Nanobody substitutions against the endodeoxyribonuclease RusA

The target was crossover junction endodeoxyribonuclease RusA: MVKIILDAEIPLSPPSVNTYWRANGNRRFITPKGVKFKKDMGYWVKPVMSDKRLKCELTLHFATKRKADIDNFTKAIFDSLVQNGLCVDDEQFDELHIKRGEVIKGGLIKIRVIEI

The starting nanobody, numbered sequentially rather than by an antibody scheme: QVQLVESGGGLVQAGGSLRLSCAASGFTLSRYNVGWYRQAPGKQRELVAAINTFDRTNYADFVEGRFTISRGNAKNTVYLQMNSLSVEDTAVYYCATKSLDRYGELIDYWGQGTQVTVSS

Predicted complex (target, then binder):
Amino acid sequence: MVKIILDAEIPLSPPSVNTYWRANGNRRFITPKGVKFKKDMGYWVKPVMSDKRLKCELTLHFATKRKADIDNFTKAIFDSLVQNGLCVDDEQFDELHIKRGEVIKGGLIKIRVIEI
Amino acid sequence: QVQLVESGGGLVQAGGSLRLSCAASGFTLSRYNVGWYRQAPGKQRELVAAINTFDRTNYADFVEGRFTISRGNAKNTVYLQMNSLSVEDTAVYYCATKSLDRYGELIDYWGQGTQVTVSS
Repeated sequence: MVKIILDAEIPLSPPSVNTYWRANGNRRFITPKGVKFKKDMGYWVKPVMSDKRLKCELTLHFATKRKADIDNFTKAIFDSLVQNGLCVDDEQFDELHIKRGEVIKGGLIKIRVIEI
Repeated sequence: QVQLVESGGGLVQAGGSLRLSCAASGFTLSRYNVGWYRQAPGKQRELVAAINTFDRTNYADFVEGRFTISRGNAKNTVYLQMNSLSVEDTAVYYCATKSLDRYGELIDYWGQGTQVTVSS
């Protein structure tokens, strides 16, 4: 049986991996923008605390026409889902379907997460 | 120094109520998701209720409106109010927090558990 645990259009712009991490010696840490993004996602994320295998369907609507690699934003999104309690570990994601949507001012994350 | 401690368990007759507490020390609990889990002998541990940092909640289907998760931020505590208890609710109840640290590494803190026993 298929169970949808998140189905939302979230008016946020995720940080890319290049702005999500910052070097500190031999180790990376999450930037203030990354921390803020994860916190803001909590408004939209129900704490299902799923421990099942997951499929994520993702449409990224960037705020501008600037070139962006659509796979550079998945880490911030998955971390935000774990941090806000949709699931317990981002290793649970077995499938990711991602596409670029049209530009939307302010950005938009169209996301659907399914237990498989 | 980081610790979660459950309390409020005990023996109660069917139809009764209990309030479980999950008190945190060494960190600020309101910044983390909190889940209540239970495990009966011979069964898998299962989620009972969860609350995120925006106070959104989720309940397992078997709760059927009988339990309420809430925060007491002034006491760095999360509660589980359990009403209309039945013998099927007999289990050890655990609270847990799950979050990511500033390096993106998973932090997974559990309490020791508190026994709830419902007699018929």

All structures and binding changes here were computed by a prediction model, not measured.

The first step was F54->E in the binder's CDR2. Once it was made, the binder was predicted to grip about as tightly as the starting sequence, which remained the working design. Phenylalanine had rested against target K39, G42 and Y43. Glutamate gave up Y43 and formed a salt bridge with K39, while binder R56 lost target K46. The new charge pair may have roughly paid for the lost packing.

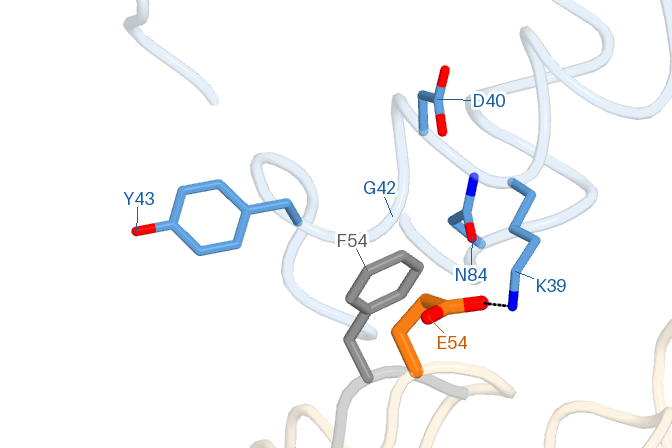
F54->E near target K39, G42 and Y43, with the old side chain gray, the new one orange and target residues blue. These views use one predicted model apiece and draw its polar contacts as dashes; the text goes by what most predictions agree on, which may be fewer bonds.

Grafting G104->S onto the working design left its predicted grip unchanged, and it was not kept. This CDR3 glycine only grazed target W21 and I30. Serine leaned on W21 and hydrogen bonded to target D79, but these additions, alongside the same loss at binder R56, brought no net benefit.

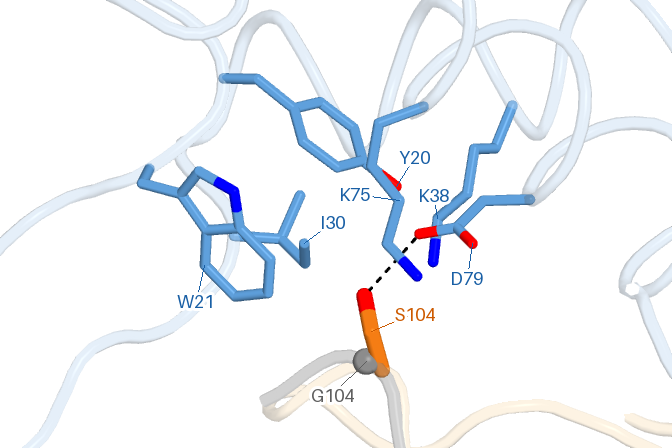
G104->S beside target W21, I30 and D79.

The short version for A50->M/R102->M: likely worse binding. In CDR2, M50 reached beyond alanine's partner, target P47, to target M49. In CDR3, M102 stayed against target F29 and added a backbone hydrogen bond with target I30, while binder K98 lost target V88. The pair was dropped, and this step alone could not assign the cost to either substitution.

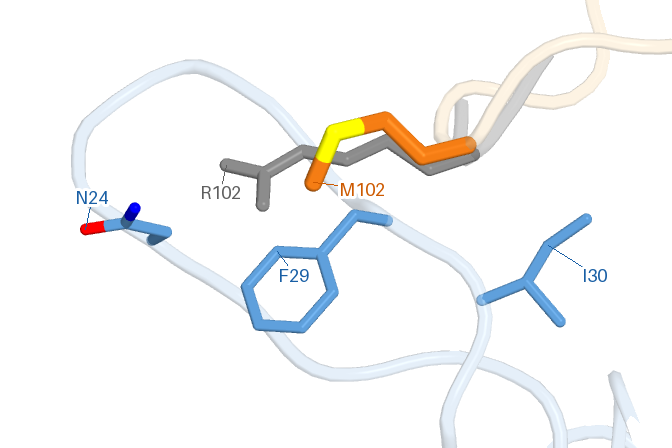
R102->M with target N24, F29 and I30.

What A50->V did to predicted binding was weaken it. Valine also touched both target P47 and M49, and binder N58 gained a hydrogen bond to the P47 backbone. However, binder N52 lost its bond to the target V45 backbone, and binder R56 came off target K46. A plausible reading is that extra bulk at position 50 nudged the neighbouring loop out of place.

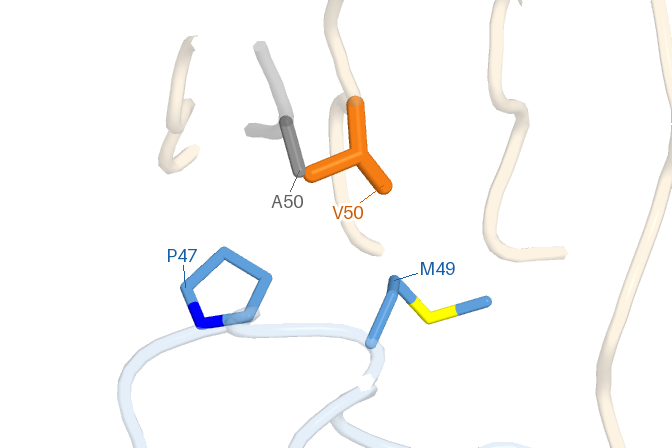
A50->V next to target P47 and M49.

With L100->I in CDR3, the binder was expected to hold about as tightly as the working design. Isoleucine kept leucine's contact with target V82 and its backbone hydrogen bond to target Q83, but no longer reached target D79. That contact seemed to matter little here, and leucine stayed.

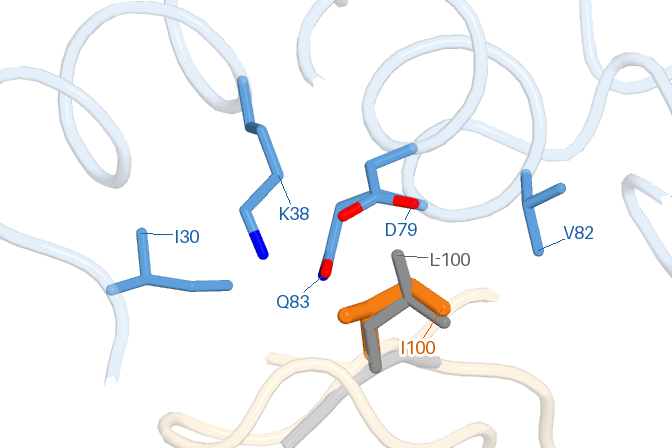
L100->I among target D79, V82 and Q83.

Putting G104->W into the working design loosened its modelled grip. Where glycine had hardly met the target, tryptophan lay against target Y20, W21, I30 and K75. Those added contacts do not explain the decline, though such a large, rigid ring may have been awkward for the loop to accommodate.

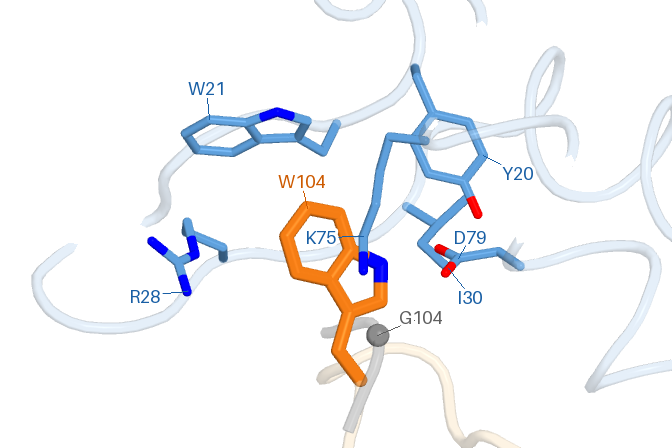
G104->W with target Y20, W21, I30 and K75.

For R102->I, the short answer was likely no change. Isoleucine sat on target F29 as arginine had, and a backbone hydrogen bond to target I30 appeared, while binder R56 lost target K46. This suggested that the F29 ring needed some hydrocarbon to lean on more than a positive charge. The working design kept arginine.

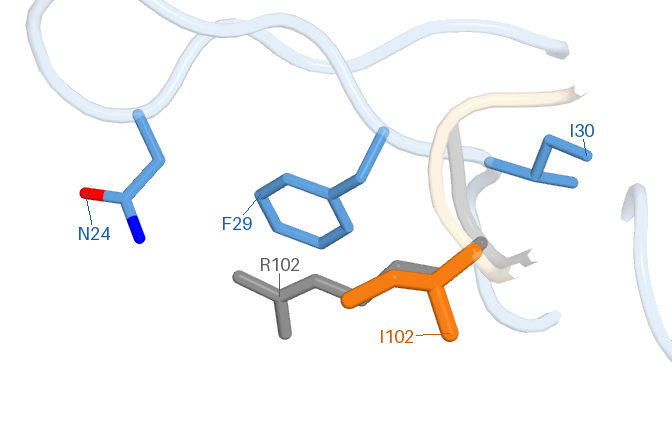
R102->I beside target F29 and I30.

The effect of A50->R on predicted binding was to weaken it severely. Alanine had fitted against target P47, but with arginine the binder could not be placed reliably, so there were no new contacts to trust. A long, charged side chain probably could not fit there. Every variant that enlarged position 50 had fared worse, which pointed to a tight space.

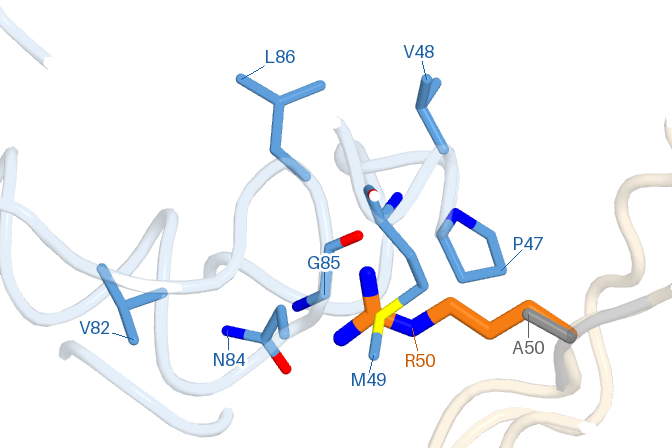
The A50->R variant laid onto the earlier design's pose, near target P47, M49, N84 and G85.

Once S99->L was made in CDR3, the binder was predicted to grip more loosely than the working design. Both serine and leucine merely brushed target Q83. The losses were next door: binder K98 left target M49, and binder L100 left target D79 and V82. The larger side chain apparently disturbed how the loop presented its neighbours.

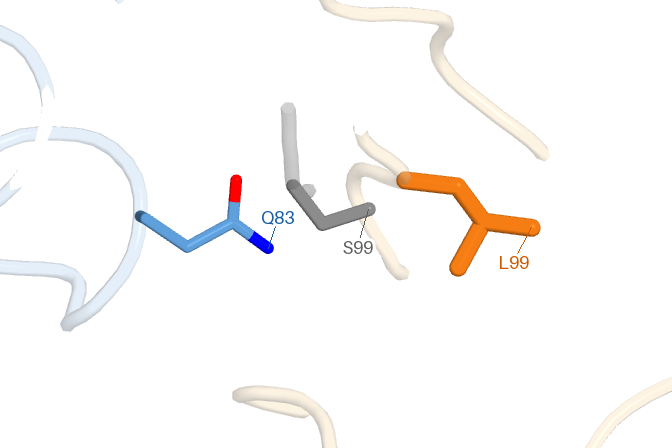
S99->L near target Q83.

Grafting I51->L onto the working design made no real difference to its computed grip, and it was set aside. Either side chain at this CDR2 position only skimmed target P47, so a similar hydrophobic residue had little to alter. Binder R56 again lost target K46, evidently at little cost.

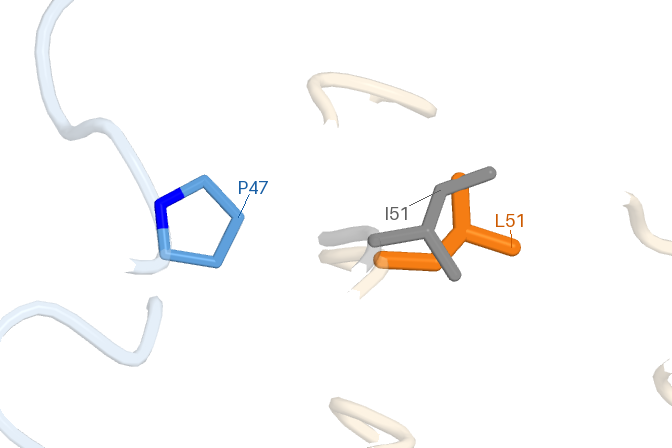
I51->L near target P47.

The short version for F54->L/G104->L: likely no change. Binder L54 held target G42 and Y43 but let go of K39, while binder L104 settled against target Y20, W21 and I30, a surface glycine had left almost unused. Both could have been neutral, or one could have offset the other. Neither was carried forward.

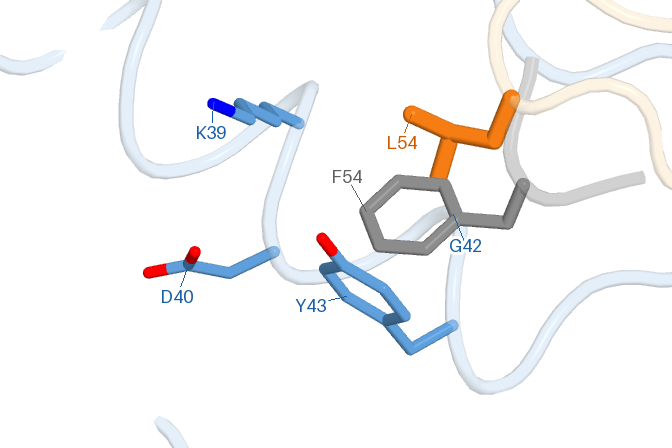
F54->L with target K39, G42 and Y43.

What N33->T in CDR1 did to predicted binding was strengthen it, and it joined the working design. Like asparagine, threonine hydrogen bonded to the target Q83 backbone and rested on target N84. Elsewhere, binder F54 picked up target D40, and binder K98 gained target V82 and a hydrogen bond to the target V88 backbone. Binder R56 and L100 lost target K46 and V82, respectively. The compact, branched threonine may have kept the polar anchor while letting the loops seat differently.

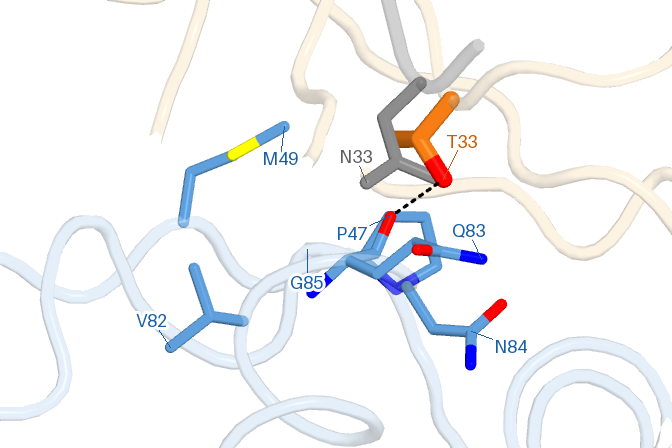
N33->T among target M49, Q83, N84 and G85.

With G104->K, the binder was expected to grip far more loosely than the new working design. Glycine had at least skirted target W21 and I30, whereas lysine found no stable partner. Binder K98 lost target V82, binder Y103 lost target R27, and binder R102 lost the backbone hydrogen bond it had by then formed with target I30. A positive charge may suit this largely hydrophobic patch poorly, especially with target K75 nearby.

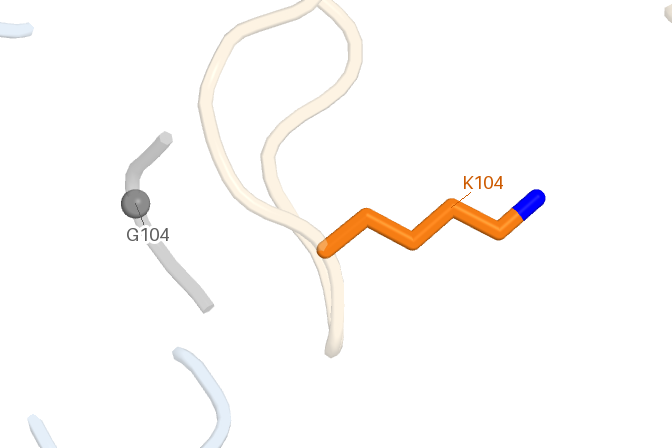
G104->K with the old binder laid onto the new pose, where no target residue is close enough to draw.

Adding F54->S/L100->V to the working design improved its predicted grip, and both were kept. Binder S54 still met target G42 and Y43, but traded packing against target K39 and D40 for a hydrogen bond to the K39 backbone. Binder L100 had been touching only target D79; valine added target V82 and Q83, and its backbone bonded to target K38. Binder N52 and T53 both engaged target N84, while binder N58 lost target V48. Smaller side chains may have let the loops approach the target helices more closely, though neither substitution was tested alone.

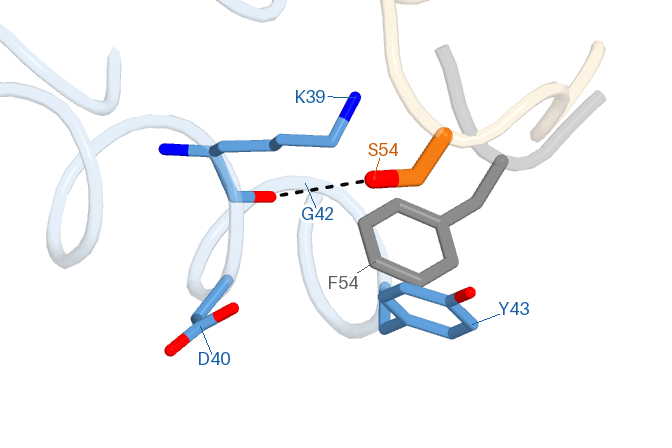
F54->S beside target K39, D40, G42 and Y43.

In short, S99->G meant likely better binding, and it was carried forward. Serine had only grazed target Q83, and glycine did no more with V82 and Q83. Instead, binder R31 gained a backbone hydrogen bond to Q83, and binder T33 reached target M49 and G85. Binder K98 gave up target V82 and its bond to target V88, and binder V100 lost its packing against Q83. Taken with the leucine result, this suggested that less bulk or more backbone freedom at position 99 helped the surrounding residues settle.

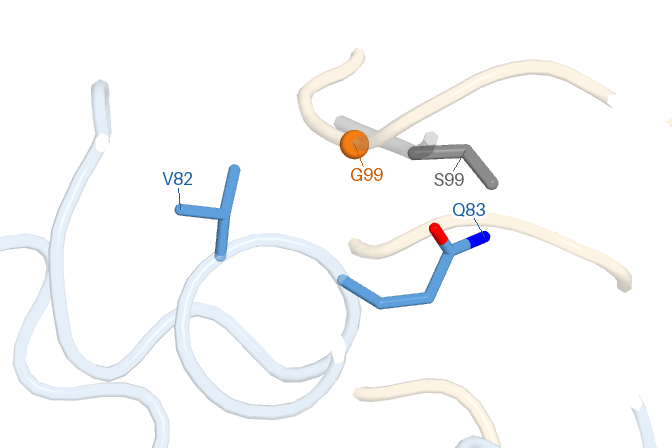
S99->G near target V82 and Q83.

What T57->V in CDR2 did to predicted binding was leave it as it was, so threonine stayed. Both residues lay at the fringe of target K46 and P47. They are similar in shape, and the hydroxyl apparently did nothing important at the interface.

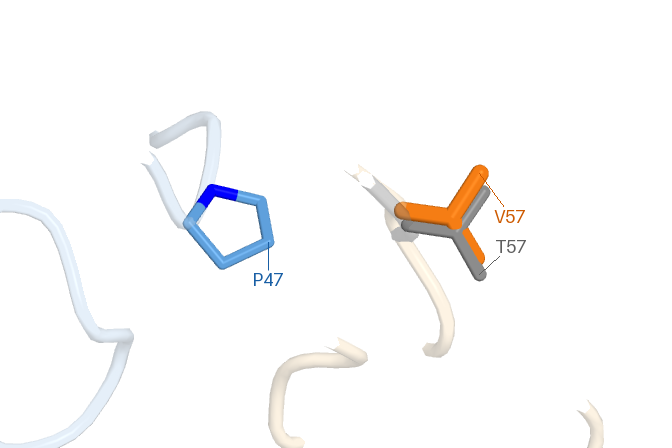
T57->V near target P47.

The best design overall carried N33->T/F54->S/S99->G/L100->V. It was predicted to bind far better than the start, with a confidently modelled interface.

Its sequence: QVQLVESGGGLVQAGGSLRLSCAASGFTLSRYTVGWYRQAPGKQRELVAAINTSDRTNYADFVEGRFTISRGNAKNTVYLQMNSLSVEDTAVYYCATKGVDRYGELIDYWGQGTQVTVSS

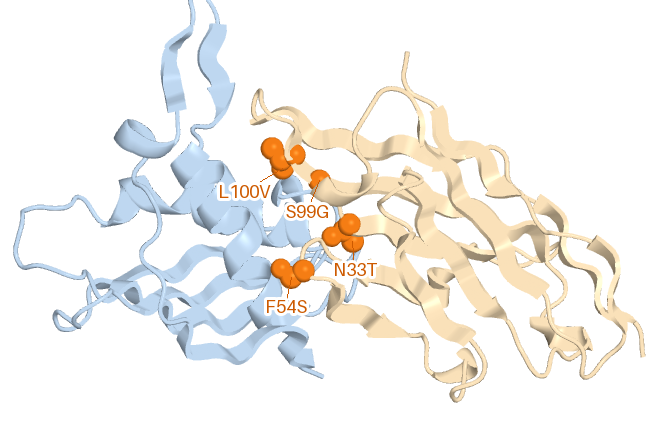
The whole final complex, with the target pale blue, the binder pale orange and side chains that differ from the start as orange spheres.

The predictions favored compact binder residues close to the target's helices and backbone. Binder T33 bonded to the backbone of target Q83 and G85. In CDR2, N52, S54, R56 and N58 supplied polar side chains to the target backbone between K39 and P47, while binder A50 and framework L47 gave nonpolar cover to target P47 and M49. In CDR3, K98 lay on target M49 and V88, V100 on D79 and V82, R102 and aromatic Y103 on F29, and L106 on D89, although several of these positions were never varied.

The preferred choices on the binder were threonine at 33, alanine at 50, glycine at 99, and a small polar residue at 54 paired with a short hydrophobic one at 100. Position 102 tolerated losing its charge. The predictions disfavored added bulk at 50 or 99 and tryptophan at 104, and penalized arginine at 50 and lysine at 104 most heavily.